Researcher: A tryptophan stands out in a helix at this site on the target, a general stress protein with an FMN-binding split barrel domain, from Micrococcales.

The target sequence is: MTDTHHELPHAGSDEVEKVRELVKDERIAMLTTVAEDGSLVSRPMGVQAVDFDGDLWFFAAADSHKVAEIARDSAANAAFSGTSSWVSLSGRATLVHDPDKIRELWNAVADAWFPDGPDTPGVVLIRLHAESAEYWDSPGGRVATLFSLVKAKVTGRPYEGGENETVEL

The starting minibinder, 67 residues long, is: DKEKEKEKEEEAEIAHVMVLNLIRDNGGDQRIASELRRRLAAAPDAEARFAVLADFFRYFYERRKAR

Modelled complex:
């Protein structure tokens, strides 16, 4: 039985803002995808420098293994490890070929990687849409969960531990 | 200034990770990895490191186009 005299936090702008603050100076995340054999594989990826609004963005080459994995199985996770905080974002990755978005995010690293510019065939964006978020904040000893219910049926078992927050949709 | 230096450090760090991924994805050739290490060790600052990494990006980009 949950504690009925406390209001349960709702997924929304406050939790998105907390993630934004935790990752604003983090430029590399470990991106995990599902390989063809069902195993989980991870690699470090440069995160595009935009304010987190629920999505993360990564440049990739369209012929890379990670792009093929995402096309096959969209389940994905991005994890950040900072000096005093750690963030885990789970959700679904999709491939975005929108030339306006590619130009919007274009930067010096992308330009070095694709010297023919943002219209280079084979440039793709990976969009990770976060369906849940969990963070650990060392100075405060906090652990919190941000969880976007898959089709609103997951009201289940809140993460328990310390200063955790439970998101029910 | 300090903000520009931080930005250059971040760009070099991201580029470094991406070149390492390219080396791994293209067979993990230890000669290429050793050459990268040698050139990065000789680079005096983040801007120089980024220039080294851009050369390796170009190497893999041209190889991909030729295939």

How do they meet?

Modeller: All structures and outcomes here are computed predictions, with no experimental measurement behind them. The binder's first and third helices cover that tryptophan, Trp113, and the target's nearby Ala108, Val109 and Ala112. The first helix also crosses the target's Ile28 and Pro44, and salt bridges reach its Asp25, Arg27 and Asp63. Each step mutates the best binder so far, called the reference, and is compared with it.

Researcher: Does E11V with F50G favour or disfavour binding?

Modeller: It disfavours predicted binding. Val11 still touches target Val109, but glycine removes the third-helix ring that covers target Ala108, Val109 and Ala112. The binder's Ile14 and Met18 also lose contacts, and new ones with target Trp113 apparently fail to compensate.

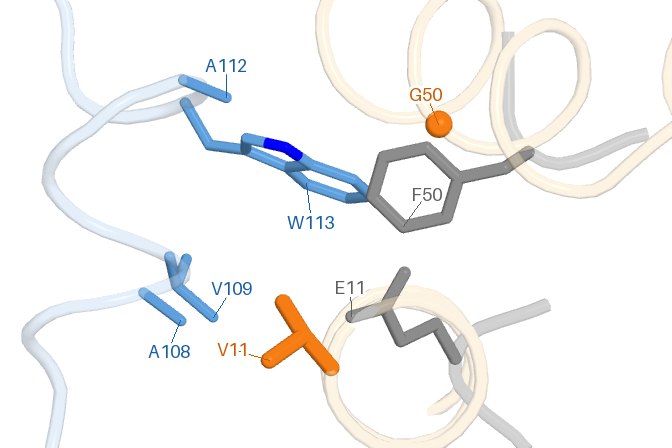
E11V and F50G near Ala108, Val109, Ala112 and Trp113, with old side chains gray, new ones orange and target residues blue. Each close-up shows one of several predicted models, with close polar atoms joined by dashes; the text follows the consensus of the predictions, so the two can differ.

Researcher: Would D25A with R58F raise or lower binding?

Modeller: Most likely lower it sharply, leaving no reliable placement for the binder. Its Asp25 only grazes target Lys66 beforehand, and its Arg58 has no steady partner, so the contacts explain little.

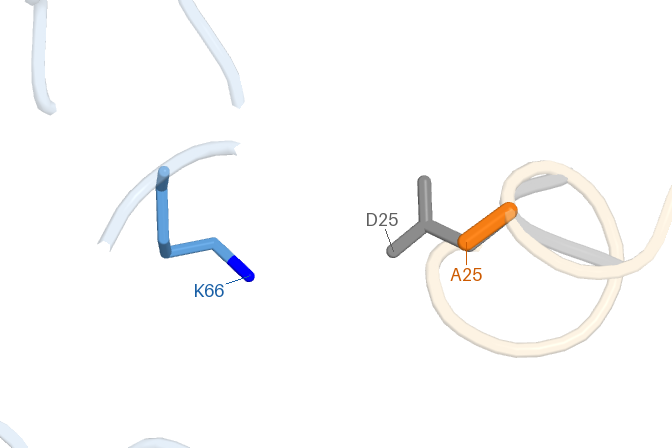
D25A near target Lys66, with the variant laid onto the earlier design's pose.

Researcher: Does binding survive F50Y and R64Q intact?

Modeller: No, it is predicted to weaken greatly, and the pose becomes uncertain. Tyrosine brings a hydroxyl to a nonpolar patch, while glutamine cannot keep the third helix's salt bridge to target Asp63. Either could be responsible.

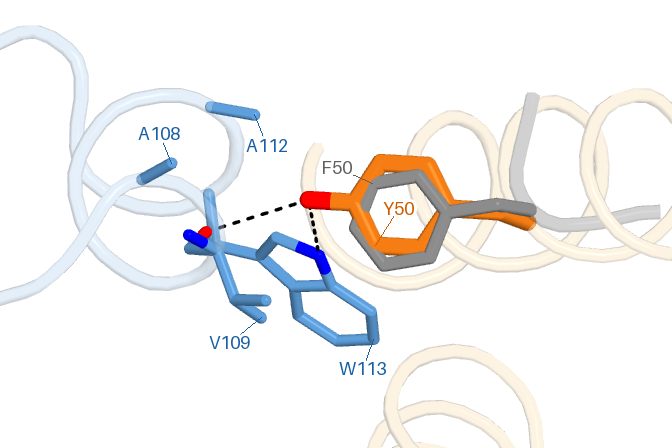
F50Y beside target Ala108, Val109, Ala112 and Trp113.

Researcher: Suppose E10Q and M18A go into the first helix. What happens?

Modeller: Predicted binding stays about level, and the reference stands. Gln10 gives up the salt bridge to target Arg27, and Ala18 keeps target Trp113 but loses Val109. New third-helix contacts with the target's Val109, Phe114 and Pro115 may offset that.

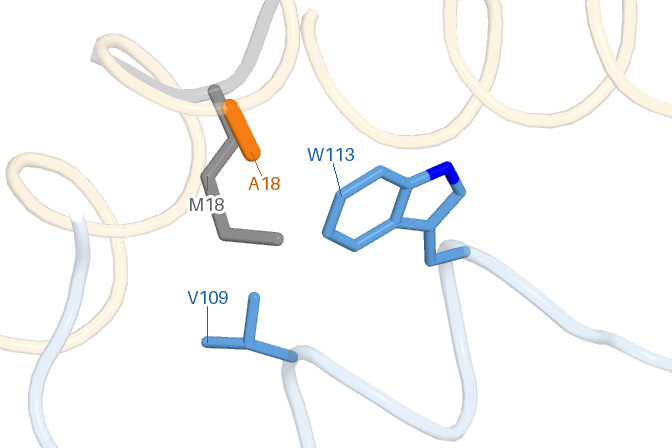
M18A beside target Val109 and Trp113.

Researcher: True or false: E13H with R64A makes a weaker binder.

Modeller: True, far weaker in the prediction, with no dependable pose. In the reference, Glu13 lies against target Ile28 and Arg64 pairs with target Asp63. Alanine offers that carboxylate neither charge nor a side-chain hydrogen bond, a plausible cost, though histidine may contribute.

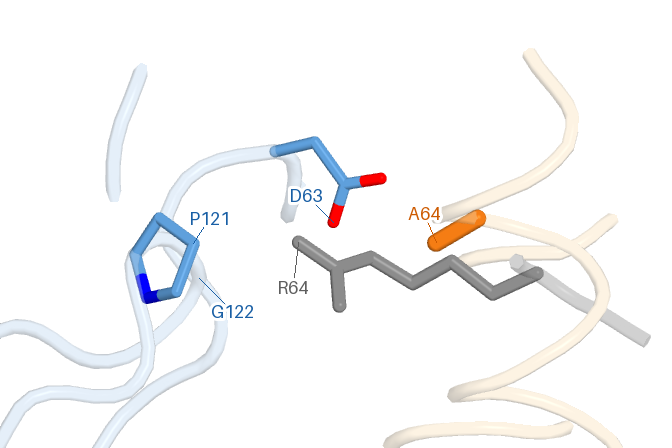
R64A near target Asp63, Pro121 and Gly122.

Researcher: Comment on whether M18I with Y61F favours binding.

Modeller: It strongly disfavours computed binding, and the placement is unresolved. Phenylalanine lacks the hydroxyl that hydrogen-bonds to target Asp116, while branched isoleucine may fit the target's Val109 and Trp113 less well than flexible methionine. Their effects cannot be separated.

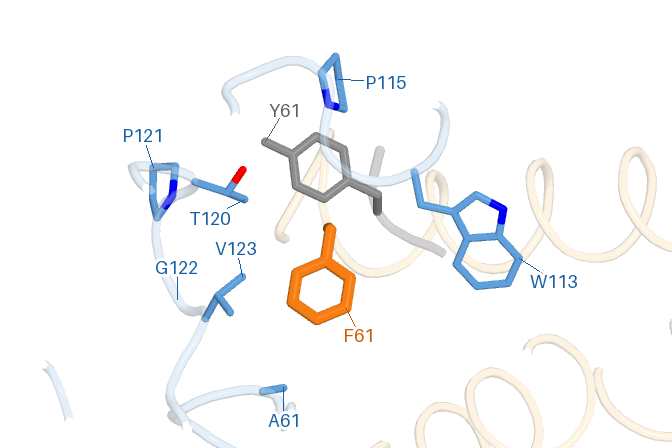
Y61F near target Trp113, Pro115, Thr120 and Pro121.

Researcher: Relative to the reference, would L22T with F57I raise or lower binding?

Modeller: Lower it, by the prediction. Both positions still touch target Trp113, and Ile57 keeps target Ala112, but smaller side chains probably cover them less fully. The binder's Phe50 also loses target Ala108.

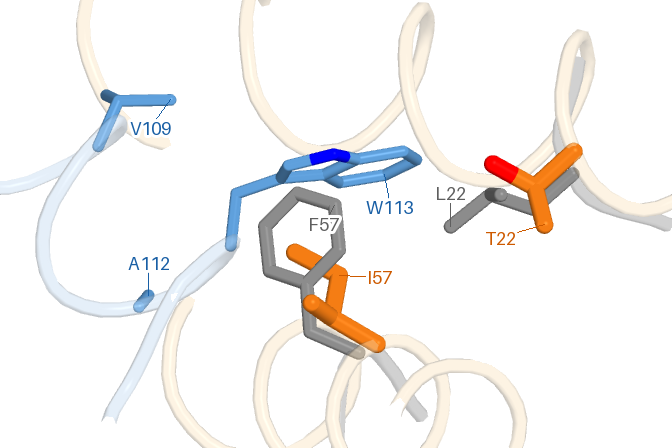
F57I and L22T beside target Val109, Ala112 and Trp113.

Researcher: Does binding come through I14L and K65R intact?

Modeller: No, it is expected to weaken, and the new contacts are uncertain. The binder's Ile14 sits among target Arg27, Gly46 and Val109, whereas its Lys65 only brushes target Asp116. Altered branching at the more enclosed position is the likelier cause.

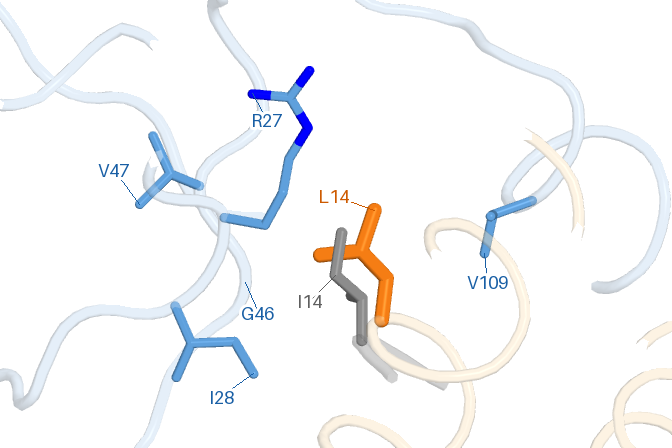
I14L among target Arg27, Ile28, Gly46, Val47 and Val109.

Researcher: What happens if K6Y and E11D are introduced?

Modeller: Modelled binding stays put, so neither is kept. Asp11 maintains the contact with target Val109. Tyr6 loses the salt bridge to target Asp25, suggesting that this pairing near the binder's end is dispensable.

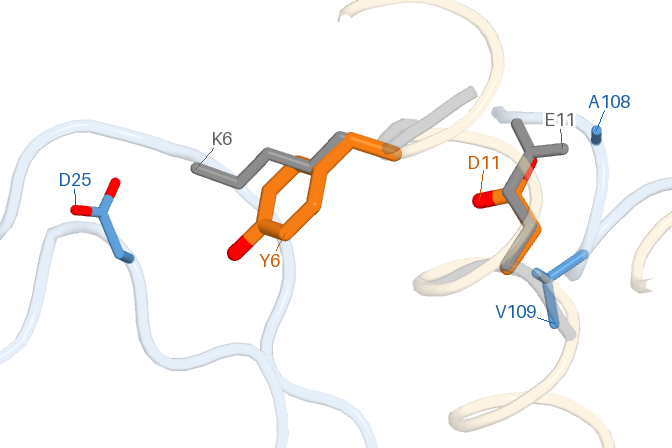
E11D and K6Y near target Asp25, Ala108 and Val109.

Researcher: True or false: E7K with R24M weakens binding.

Modeller: False, predicted binding strengthens, and this becomes the reference. Neither first-helix position has a steady target contact before or after, so contacts do not explain the gain. An indirect effect on charge distribution or the helix itself is possible.

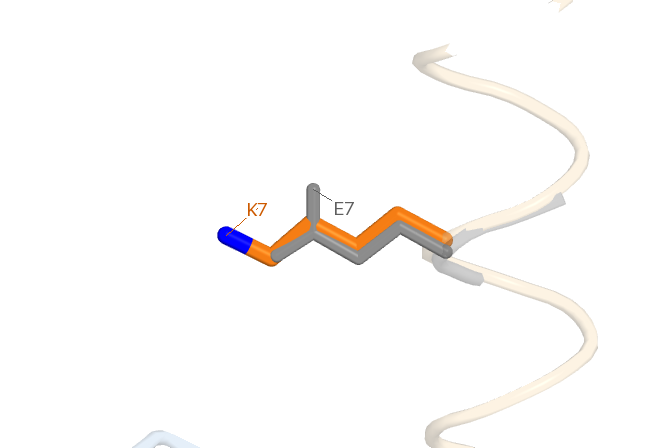
E7K, with no target residue close enough to be drawn.

Researcher: Do M18Q and R64Q favour or disfavour binding?

Modeller: They favour it in the prediction, and both carry forward. Gln18 keeps target Trp113 while losing methionine's contact with target Met45. Gln64 replaces the salt bridge to target Asp63 with a hydrogen bond, so a neutral partner seems sufficient. That casts suspicion on F50Y in the earlier pairing with R64Q, although the background differs.

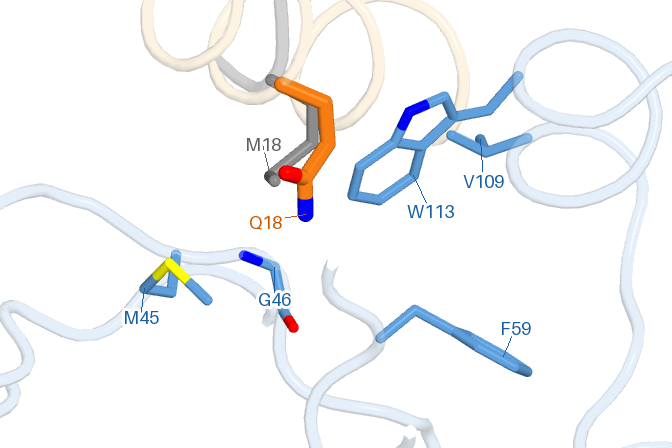
M18Q near target Met45, Gly46, Phe59, Val109 and Trp113.

Researcher: Would L22M with F50L be expected to raise or lower binding?

Modeller: Lower it, and the predicted loss is large. Met22 loses a faint contact with target Trp113. Leu50 meets that tryptophan instead of the target's Ala108, Val109 and Ala112, and binder Ile14 loses Val109 too. Being hydrophobic may not be enough to replace phenylalanine's broad, flat ring.

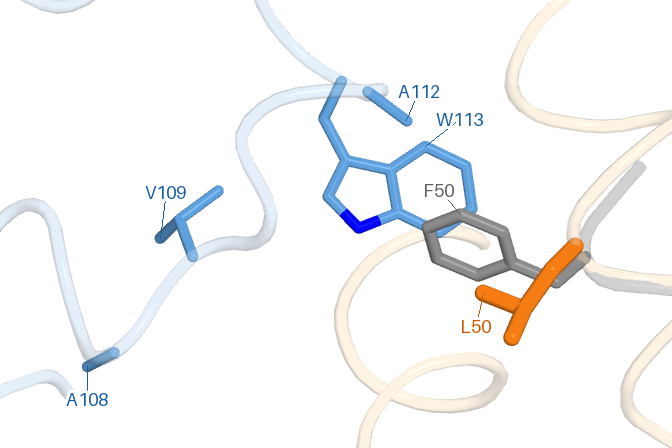
F50L beside target Ala108, Val109, Ala112 and Trp113.

Researcher: Does binding survive I14Y and A54F intact?

Modeller: No, modelled binding weakens severely. Tyr14 trades its contact with target Arg27 for one with Gly46 and a hydrogen bond to Gln48, and binder Asn21 gains a bond to target Lys66. Phe54 settles on target Ala112, but the binder's Phe50 and Phe57 both lose it. The added bulk may displace better packing than it supplies.

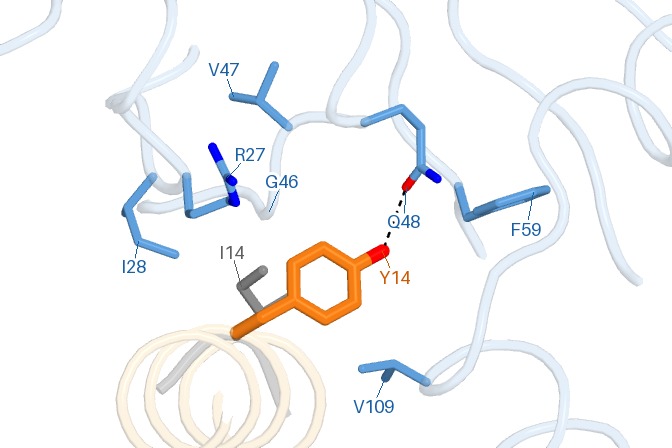
I14Y among target Arg27, Gly46, Gln48 and Val109.

Researcher: Suppose Q18V and F57I are introduced. What happens?

Modeller: Predicted binding decreases. Val18 still meets target Trp113, but Ile57 loses target Val109 and binder Phe50 loses target Ala112. Both steps containing F57I cost Phe50 a contact, hinting that the two rings seat the third helix together.

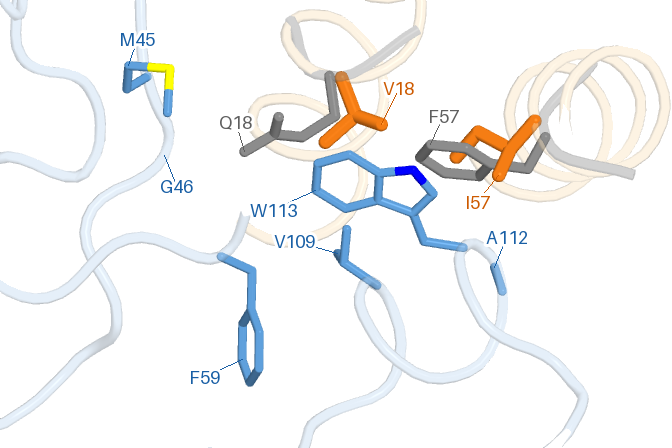
F57I and Q18V near target Met45, Val109, Ala112 and Trp113.

Researcher: True or false: E13A with L22D makes a weaker binder.

Modeller: False, computed binding barely shifts, and the reference stays. Ala13 retains only a light touch on target Ile28, while Asp22 turns a marginal contact with target Trp113 into a hydrogen bond. The effects may be small or may cancel.

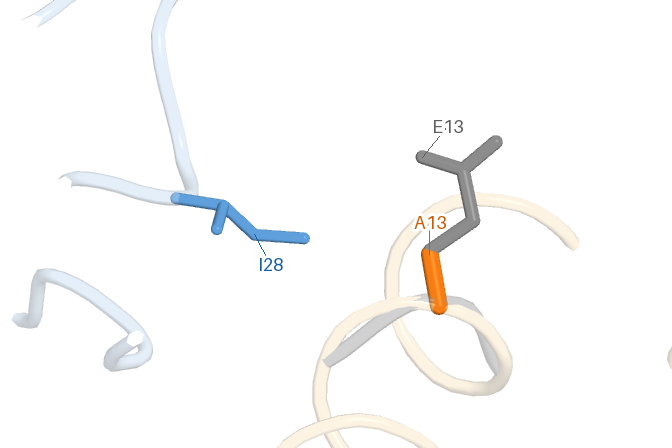
E13A beside target Ile28.

Researcher: Comment on whether E11I with N21S favours binding.

Modeller: It heavily disfavours predicted binding, and no trustworthy pose emerges. In the reference, Glu11 touches target Val109 and Asn21 hydrogen-bonds to the backbone of target Pro44, in a strand. Serine may be too short for that bond, though isoleucine could share the blame.

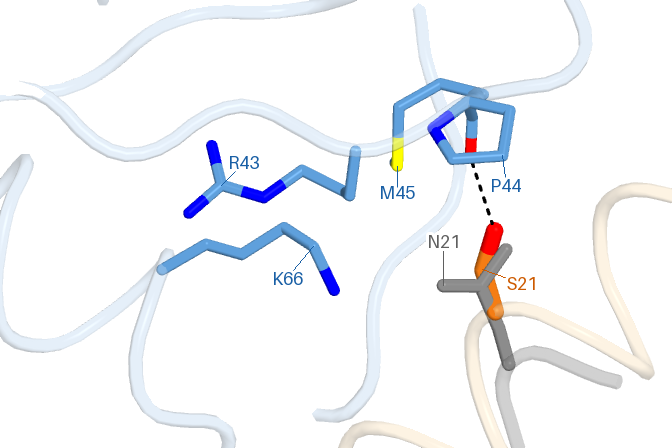
N21S near target Arg43, Pro44, Met45 and Lys66.

Researcher: Would E13A with Y61D raise or lower binding?

Modeller: Raise it, by the prediction, and both mutations join the reference. Ala13 again eases off target Ile28. Asp61 keeps target Pro115 but loses Thr120 and the hydrogen bond to Asp116, whose negative charge now lies close to its own. That would normally be unfavourable, so these contacts do not explain the gain.

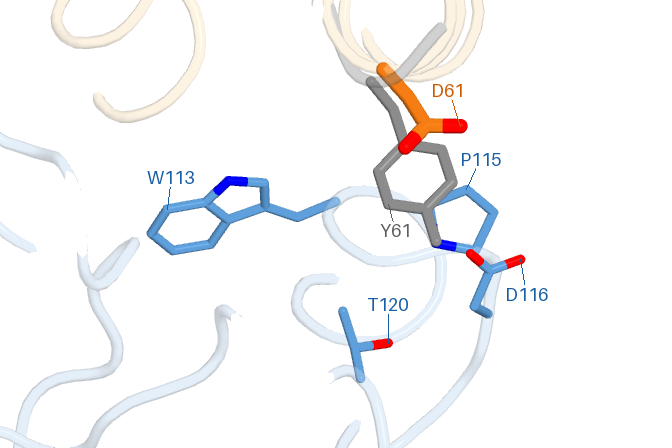
Y61D near target Trp113, Pro115, Asp116 and Thr120.

Researcher: Does binding come through N21Q and F57L intact?

Modeller: No, it is predicted to fall steeply. Gln21 still touches target Arg43 but loses the backbone bond to Pro44, perhaps because the extra carbon misplaces its amide. Leu57 keeps target Ala112 and Trp113, though without an aromatic face, and binder Leu22 gains packing on that tryptophan.

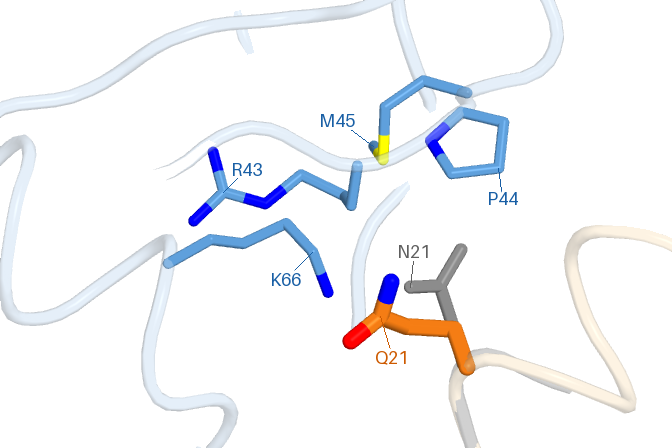
N21Q near target Arg43, Pro44, Met45 and Lys66.

Researcher: Which design is best overall?

Modeller: The one carrying E7K, E13A, M18Q, R24M, Y61D and R64Q. It is predicted to bind far better than the start, with a confidently modelled interface.

Its sequence is: DKEKEKKKEEEAAIAHVQVLNLIMDNGGDQRIASELRRRLAAAPDAEARFAVLADFFRYFDERQKAR

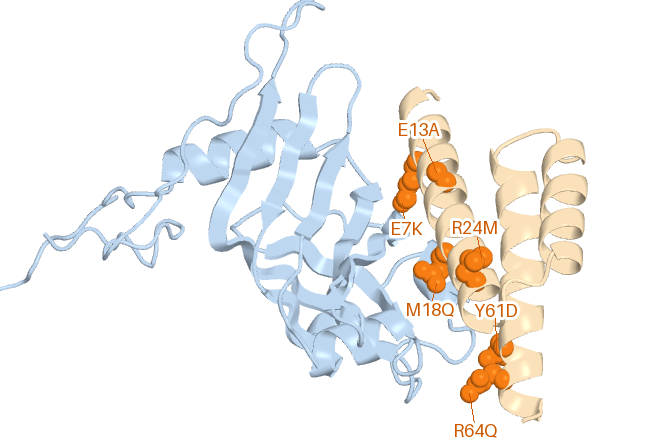
The final complex, with the target pale blue, the binder pale orange and side chains that differ from the start as orange spheres.

Researcher: What does this target want from a binder?

Modeller: The predictions favour phenylalanines at binder positions 50 and 57, covering the target's Ala108, Val109, Ala112 and Trp113. On the first helix they favour Ile14 against target Arg27, Gly46 and Val109, and Asn21, whose short amide reaches the backbone of target Pro44. Binder Val17 covers target Ile28 and Pro44 but is never varied. Because mutations come in pairs, each single-position preference is an inference.

Around that core, polar side chains suit the modelled interface: Gln18 beside target Trp113, Asp61 on target Pro115, and Gln64 bonded to target Asp63. In the final design, the binder's Asp25 also engages target His65 and Lys66, and its Lys65 pairs with target Asp116. The salt bridges from binder positions 6 and 10 look more negotiable. The predictions argue against shrinking either phenylalanine, adding a hydroxyl at 50, changing the side-chain length at 21, or crowding positions 14 and 54 with aromatic rings.